Fitting a nanobody to the immunity protein CdiI

A surface that mixes oily and charged side chains asks two things of a binder: cover the hydrocarbon, and leave each charge with either water or a partner. The mostly helical site considered here, on the ribonuclease toxin immunity protein CdiI from Gammaproteobacteria, is such a surface. All structures and effects on binding described below come from a prediction model, not a laboratory test.

The target sequence: MNELFGQPYNEADPCWVVMCYMDIMYSDGRFIRAIECIVNRWGYSTDGAYCNFPDENSPFDEEHFEGVEFSYGYPPKDEDTIVVSEAVCSKFIRLACEKYLQRHPGTIKGTVLFSLL

The starting nanobody: EVQLLESGGGEVQPGGSLRLSCAASGFLSDYDLLSWYRQAPGKQREWVSTIYRERLPLYAESVKGRFTISRDNAKNTLYLQMSSLRAEDTAVYYCAADNIDSPYYYSFNDDDVEYWGQGTLVTVKP

Backbone model:
Amino acid sequence: MNELFGQPYNEADPCWVVMCYMDIMYSDGRFIRAIECIVNRWGYSTDGAYCNFPDENSPFDEEHFEGVEFSYGYPPKDEDTIVVSEAVCSKFIRLACEKYLQRHPGTIKGTVLFSLL
Amino acid sequence: EVQLLESGGGEVQPGGSLRLSCAASGFLSDYDLLSWYRQAPGKQREWVSTIYRERLPLYAESVKGRFTISRDNAKNTLYLQMSSLRAEDTAVYYCAADNIDSPYYYSFNDDDVEYWGQGTLVTVKP
Repeated sequence: MNELFGQPYNEADPCWVVMCYMDIMYSDGRFIRAIECIVNRWGYSTDGAYCNFPDENSPFDEEHFEGVEFSYGYPPKDEDTIVVSEAVCSKFIRLACEKYLQRHPGTIKGTVLFSLL
Repeated sequence: EVQLLESGGGEVQPGGSLRLSCAASGFLSDYDLLSWYRQAPGKQREWVSTIYRERLPLYAESVKGRFTISRDNAKNTLYLQMSSLRAEDTAVYYCAADNIDSPYYYSFNDDDVEYWGQGTLVTVKP
């Protein structure tokens, strides 16, 4: 199984973008790196899956938002982008990490992941 | 790519101490997971300790409080300081290097380590 949340996503729920992001990071072998970056508020993006934190000092208007932005696509479109609160982001991190640890019990990478939280 | 060579194994009495070294031919700083494993005769290789990046050491319960993992970036060397040694610590000890986001799709199993050393034997006398 290459997905933590799993397709198909309910596209009527705009948080599908967050689940899609987590699933892409998991299937690409980058999940722990992505979680580390997000908990440190650095964001983490690959080709077609993006997680960004705001920068009020940026000269670019698209970096002036509140919360955590997730988007899908190359390039991402507005309908495939969501900005969630930090509380909602933390909820999805917790859910995704629980799924990861259930699939990978007693592993070094799982122990590192737990220690980052 | 990195080549790893362990040293410092030998025979010790119960309660004794040893320091294992793992020398690298490449840059250990290119790897964010540096580990020690061990394999006793007739048993599966088991995880002993990992240091994630430069500062997060992790230990198997069987060695916690007795073993200390460290790295020296200037010497490009990984260490395992072993103390309060017991007969059940007798094994061939291997160092290992990997990354948290390894390019291999098999990385869901932490036992799929990218680079291994040749091993050094530690014997704790009965």

Numbering is sequential along each chain, with no antibody scheme. Initially, the binder's Asp32 and Asp101 pair with target Arg33, and Asp101 also reaches target Arg30. Binder Tyr52 and Arg53 meet target Glu36, while binder Leu33, Trp47, Thr50, Leu58 and Ile100 cover a patch around target Ile108, Lys109 and Val112. Each mutant is built from the running best binder and compared with it.

The first mutant has histidine in place of Tyr52, tyrosine in place of Asn99 and alanine in place of Phe108. Provided these are present, the binder's hold is predicted to loosen greatly. The original Tyr52 hydrogen-bonds to target Glu36, Asn99 grazes target Lys109, and Phe108 rests on target Tyr26 and His104. The mutant cannot be placed reliably, so its contacts are unknown.

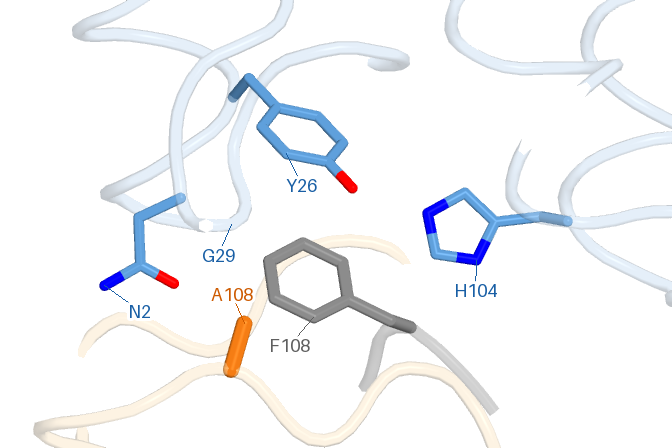
Alanine (orange) in place of Phe108 (gray), overlaid on the earlier pose near target Tyr26 and His104 (blue). Dashes in these pictures mark polar contacts in a single prediction; the discussion ignores those that don't recur across predictions.

Next come leucine in place of Tyr105, tyrosine in place of Phe108 and threonine in place of Asp110. In silico, they should leave affinity about the same. The binder shifts, setting Leu105 against target Lys109 and letting Tyr108 hydrogen-bond to target Thr111. Its residues 37 and 110 lose touch with target Ile108, which may cancel those gains.

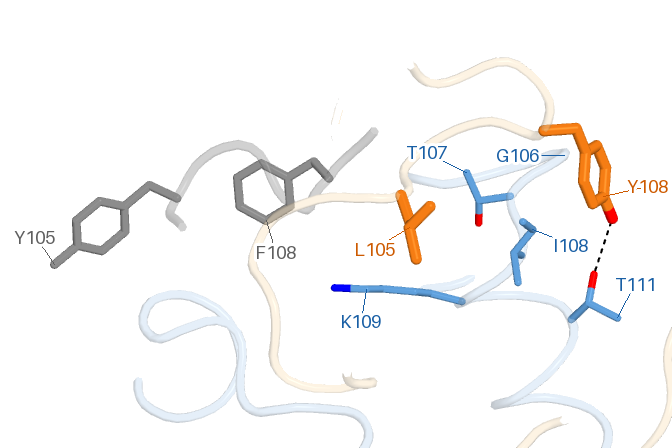
Tyrosine in place of Phe108 and leucine in place of Tyr105, with target Ile108, Lys109 and Thr111.

With isoleucine in place of Leu56 and aspartate in place of both Pro103 and Phe108, predicted engagement intensifies, and this becomes the running best. Ile56 now brushes target Ser115 and Leu116, and the backbone of binder Ser102 gains a hydrogen bond to target Arg30. Neither aspartate makes a lasting contact and the phenylalanine's packing is gone, so any benefit from them seems indirect.

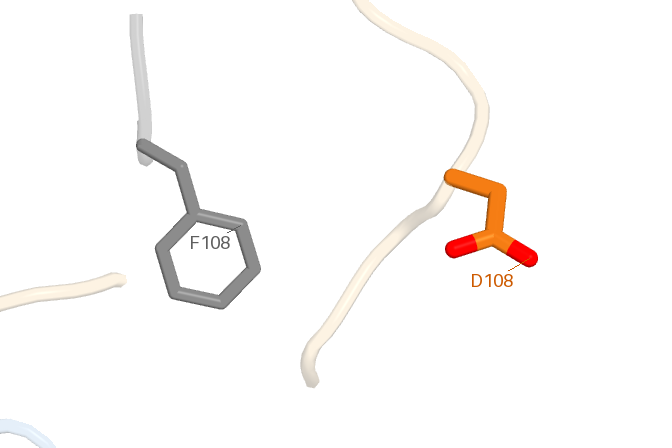
Aspartate in place of Phe108, with no target residue near enough to show.

Given threonine in place of Tyr52 and tyrosine in place of Ser102, the modelled hold loosens sharply, leaving no dependable pose. Threonine probably cannot reach target Glu36 and Val112 as the ring does. Ser102 lies backbone to backbone with target Gly29, where an aromatic ring may be awkward.

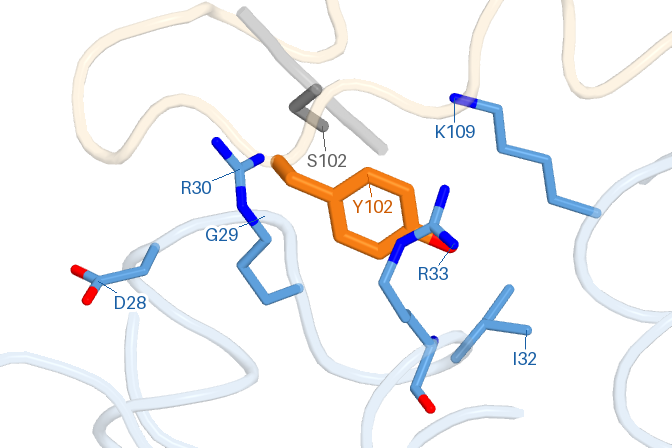
Tyrosine in place of Ser102, overlaid on the earlier pose near target Gly29, Arg30 and Lys109.

In silico, tyrosine in place of both Arg53 and Asp101, with isoleucine in place of Leu58, should lower affinity greatly. No trustworthy pose emerges. The tyrosines remove salt bridges to target Glu36 and Arg33, and isoleucine reshapes a side chain that lies on target Thr111 and Val112. Any of these could contribute.

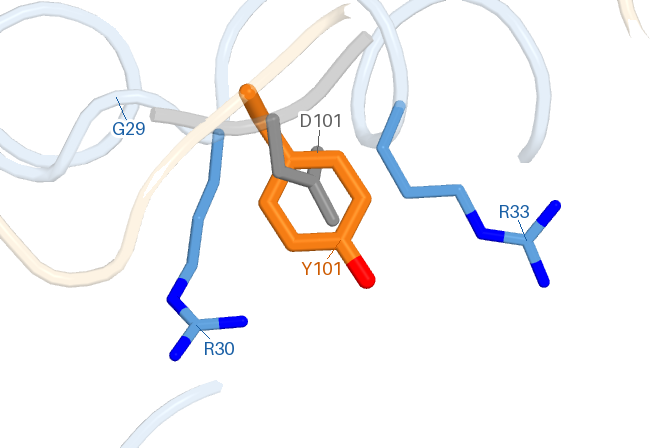
Tyrosine in place of Asp101, with target Gly29, Arg30 and Arg33.

Another mutant carries aspartate in place of Glu54, phenylalanine in place of Asp108 and serine in place of Asp111. Its predicted engagement wanes. None of these positions steadily touches the target before or after, so their own contacts offer no explanation. Elsewhere, binder Asn99 loses its backbone hydrogen bond to target Lys109.

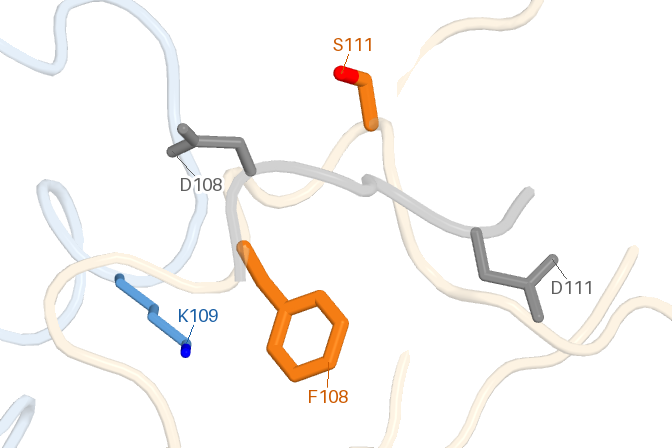
Phenylalanine in place of Asp108 and serine in place of Asp111, with target Lys109.

Provided leucine stands in place of Ile56 and tyrosine in place of Asp103, the hold is expected to stay much the same. Position 56 gives up its light contact, Tyr103 finds target Ser27 and Asp28, and binder Ser102 loses its bond to target Arg30. Of the substitutions adopted so far, only Asp108 remains here, hinting that it matters most.

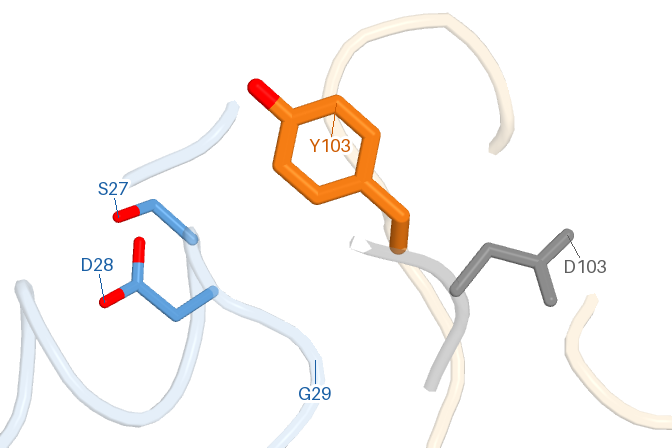
Tyrosine in place of Asp103, with target Ser27, Asp28 and Gly29.

Phenylalanine in place of Leu33, valine in place of Thr50 and glutamine in place of Leu58 should, in silico, lower affinity steeply. The original residues cover target Lys109, Ile108 and the Thr111–Val112 pair, respectively. Changes in bulk and polarity could spoil that fit, but there is no reliable pose to check.

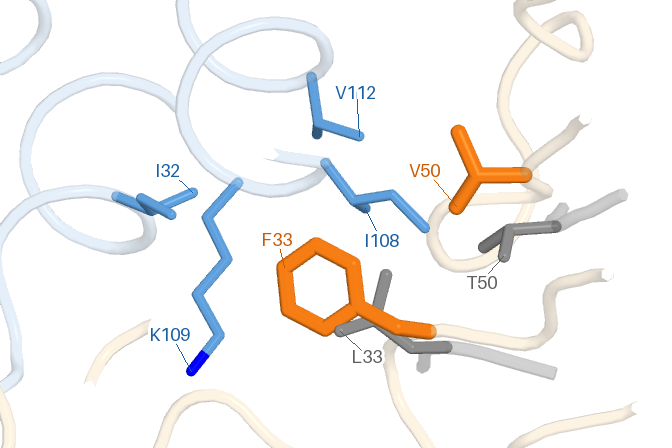
Phenylalanine in place of Leu33 and valine in place of Thr50, with target Ile32, Ile108, Lys109 and Val112.

With aspartate in place of Arg53 and proline in place of Tyr105, computed engagement intensifies, giving a new running best. Arg53 pairs with target Glu36 but sits near the positive target Arg33. Aspartate removes that repulsion, at the price of facing Glu36 with a like charge, and binder Tyr52 gains a hydrogen bond to Arg33. Pro105 also settles on target Asp28, where the tyrosine has no stable contact, so either substitution may be responsible.

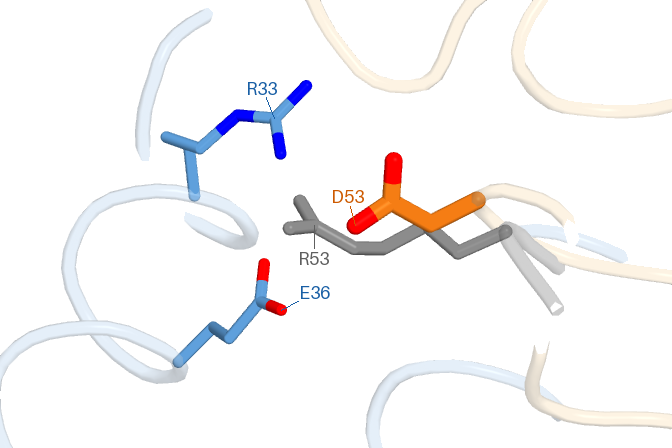
Aspartate in place of Arg53, with target Arg33 and Glu36.

Given tyrosine in place of Asp32, valine in place of Leu58 and glutamate in place of Asp111, the predicted hold stays level. The salt bridge from position 32 to target Arg33 disappears, the shorter valine misses target Val112, and position 111 leaves target His104. A shift in pose may compensate, bringing binder Tyr31 onto Arg33 and binder Leu33 onto Val112.

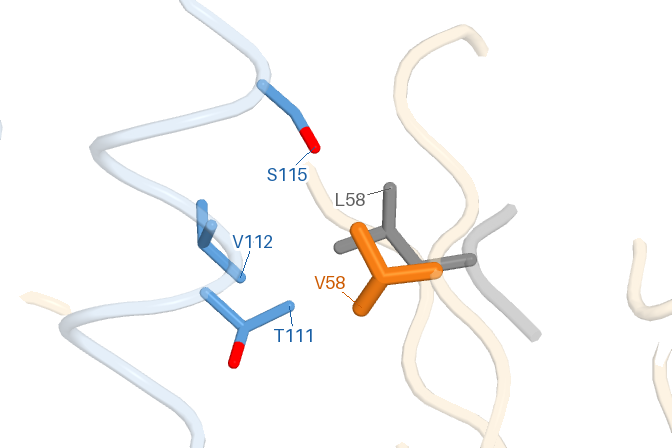
Valine in place of Leu58, with target Thr111, Val112 and Ser115.

In silico, proline in place of Asp103 and phenylalanine in place of Asp108 should lower affinity. In the running best, Asp103 forms a salt bridge with target Arg30, which proline cannot do. Phe108 gains contact with target Ile108, apparently too little to make up for this and for the loss of binder Ser102's bond to Arg30.

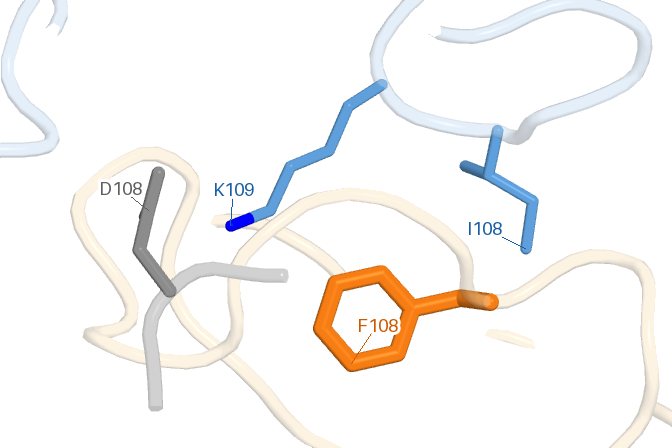
Phenylalanine in place of Asp108, with target Ile108 and Lys109.

For the mutant with glutamate in place of Ser29 and phenylalanine in place of Asp108, modelled engagement wanes. Position 29 makes no firm contact either way. The ring reaches target His104, but the binder shifts and its Asp103 parts from target Arg30. Phenylalanine may favor a less useful arrangement of this loop, CDR3.

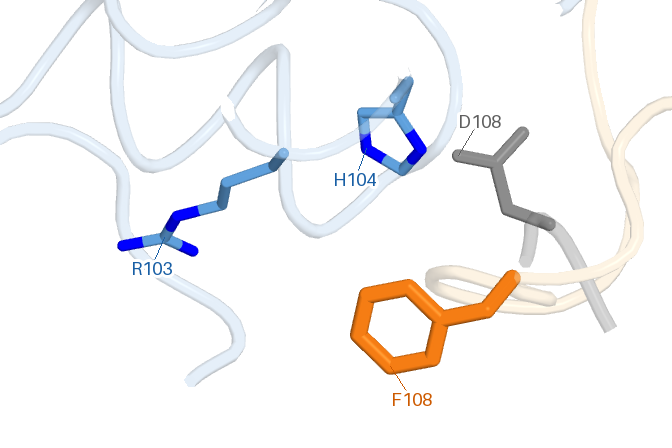
Phenylalanine in place of Asp108, with target Arg103 and His104.

Provided tyrosine is in place of both Asp103 and Pro105, and phenylalanine in place of Asp108, the hold is predicted to loosen. In a shifted pose, Tyr103 lies on target Asp28, Tyr105 on target His104 and Phe108 on target Ile108, among other contacts. Yet binder positions 101 to 103 all give up interactions with target Arg30, suggesting that the added aromatic packing is a poor trade.

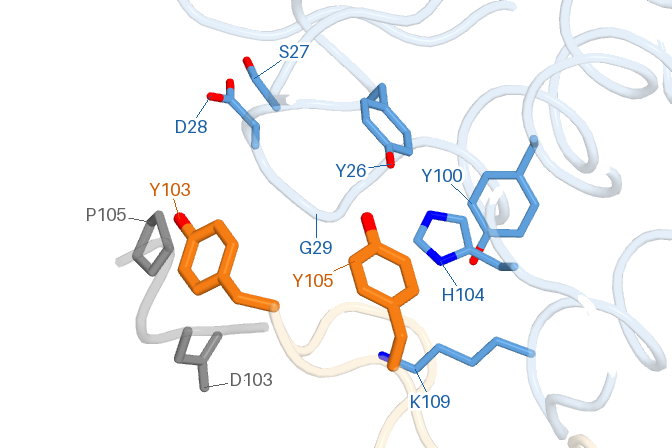
Tyrosine in place of both Pro105 and Asp103, with target Asp28, Gly29, Tyr100 and His104.

Arginine in place of Pro57, with serine in place of both Asn99 and Tyr106, should raise affinity in silico, and this mutant becomes the running best. Ser99 keeps the backbone hydrogen bond to target Lys109, Ser106 grazes target Tyr26, and position 57 still has no lasting partner. The gain may come through neighbors, as binder Ile56 settles on target Ser115 and binder Pro105 on target Ser27, although binder Asp103 loses its salt bridge.

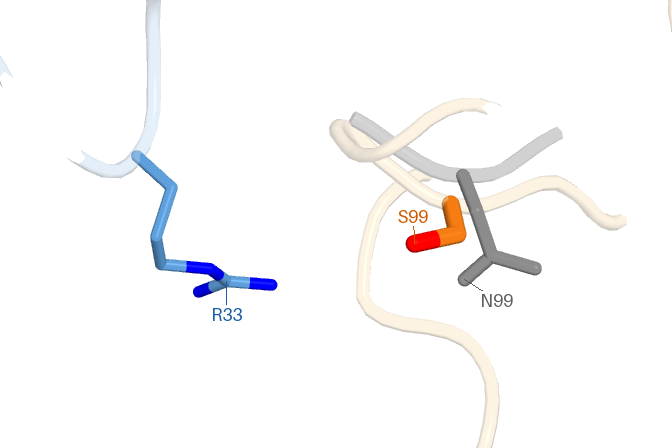
Serine in place of Asn99, with target Arg33.

With asparagine in place of Asp101, lysine in place of Ser106 and serine in place of Asn109, predicted engagement wanes sharply. Asn101 still touches target Arg30 but, being neutral, loses the salt bridge to target Arg33. Position 106 leaves target Tyr26, and position 109 drops its hydrogen bond to target His104. Backbone bonds from binder Ile100 and Ser102 also go, as though the charge helps seat that stretch.

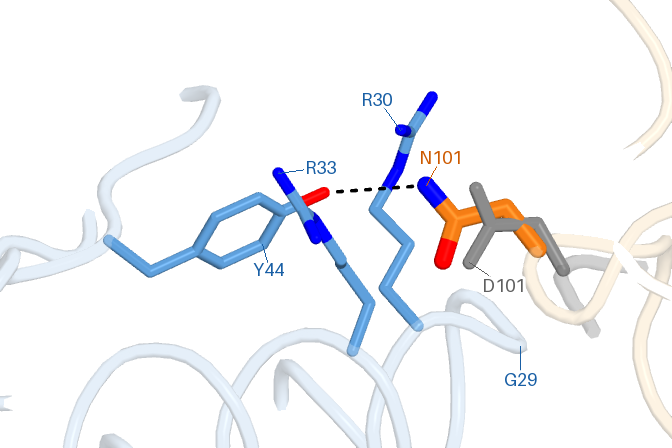
Asparagine in place of Asp101, with target Gly29, Arg30 and Arg33.

Given lysine in place of Leu58, glutamine in place of Ser102 and glutamate in place of Asp108, the computed hold loosens. Lys58 trades packing on target Val112 for a hydrogen bond to target Ser115. Gln102 keeps its backbone bond to target Gly29 but swaps target Arg30 for target Tyr100, while position 108 still only skims target His104. The new polar contacts may not repay the lost packing.

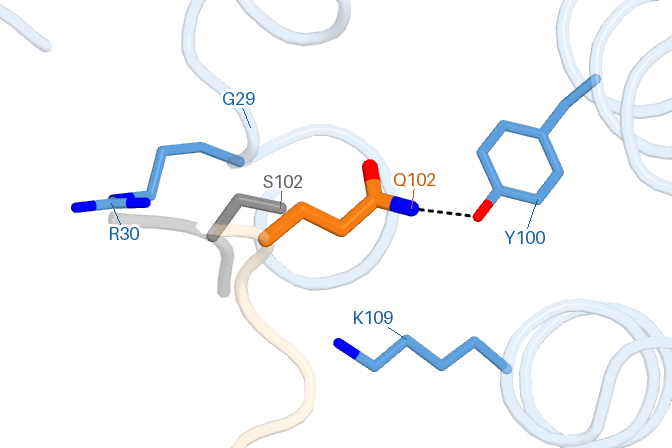
Glutamine in place of Ser102, with target Gly29, Arg30, Tyr100 and Lys109.

In silico, isoleucine in place of Leu28 and serine in place of Asn109 should not appreciably alter affinity. Position 28 has no stable contact, and the bond from Asn109 to target His104 vanishes at no evident cost. That points to Asn101 or Lys106 as the problem in the earlier mutant containing Ser109, with the lost salt bridge the likelier cause.

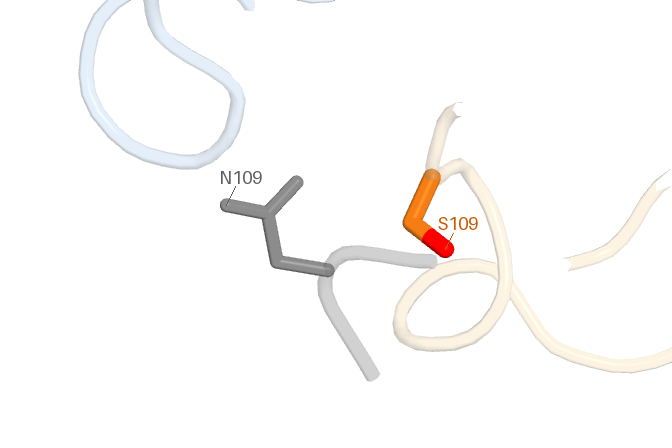
Serine in place of Asn109, with no target residue near enough to show.

With phenylalanine in place of Leu33 and isoleucine in place of Leu58, modelled engagement falls steeply. Ile58 retains target Thr111 and Val112. Phe33 spreads beyond target Lys109 onto target Ile32 and Val112, the pose shifts, and binder Ile100 loses its packing on Ile32 and Lys109. The ring appears to compete for Ile100's space, though the isoleucine at 58 may also contribute.

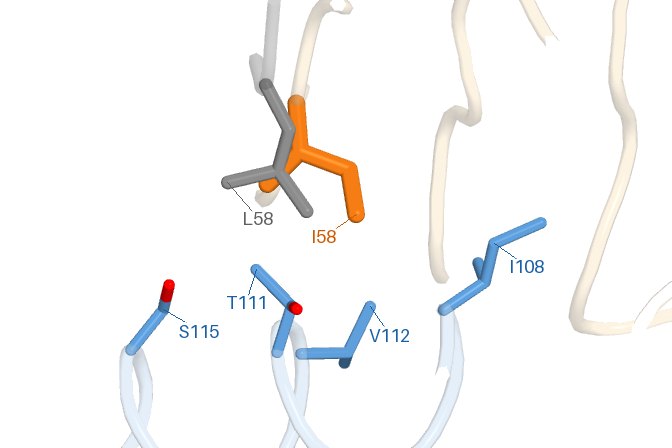
Isoleucine in place of Leu58, with target Ile108, Thr111, Val112 and Ser115.

The best design overall carries Asp53, Ile56, Arg57, Ser99, Asp103, Pro105, Ser106 and Asp108. It is predicted to bind far better than the starting nanobody, with moderate confidence in the modelled interface.

Its sequence: EVQLLESGGGEVQPGGSLRLSCAASGFLSDYDLLSWYRQAPGKQREWVSTIYDERIRLYAESVKGRFTISRDNAKNTLYLQMSSLRAEDTAVYYCAADSIDSDYPSSDNDDDVEYWGQGTLVTVKP

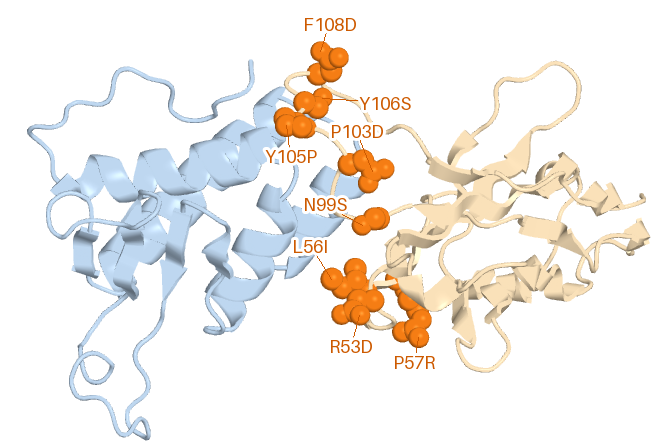
The final complex, with the target pale blue, the binder pale orange and the substituted side chains as orange spheres.

The predictions favor a binder anchored by a short stretch of CDR3. It has an aliphatic side chain at 100 against target Ile32, Lys109 and Val112, a negative charge at 101 for target Arg33, and a small residue at 102 whose backbone bonds to target Gly29 and Arg30. Alongside, binder Tyr52 and Arg55 give target Glu36 a hydrogen bond and a countercharge. Binder Trp47 and Thr50 cover target Ile108, and aliphatic residues at binder 56 and 58 follow the target helix from Thr111 to Leu116.

They disfavor binders that neutralize Asp101, replace Tyr52, make position 58 polar, or carry phenylalanine at 33 or 108. Each of these substitutions comes with others, so the lessons rest on recurring patterns. Across them, extra aromatic contact is not expected to help when it disturbs the anchoring stretch.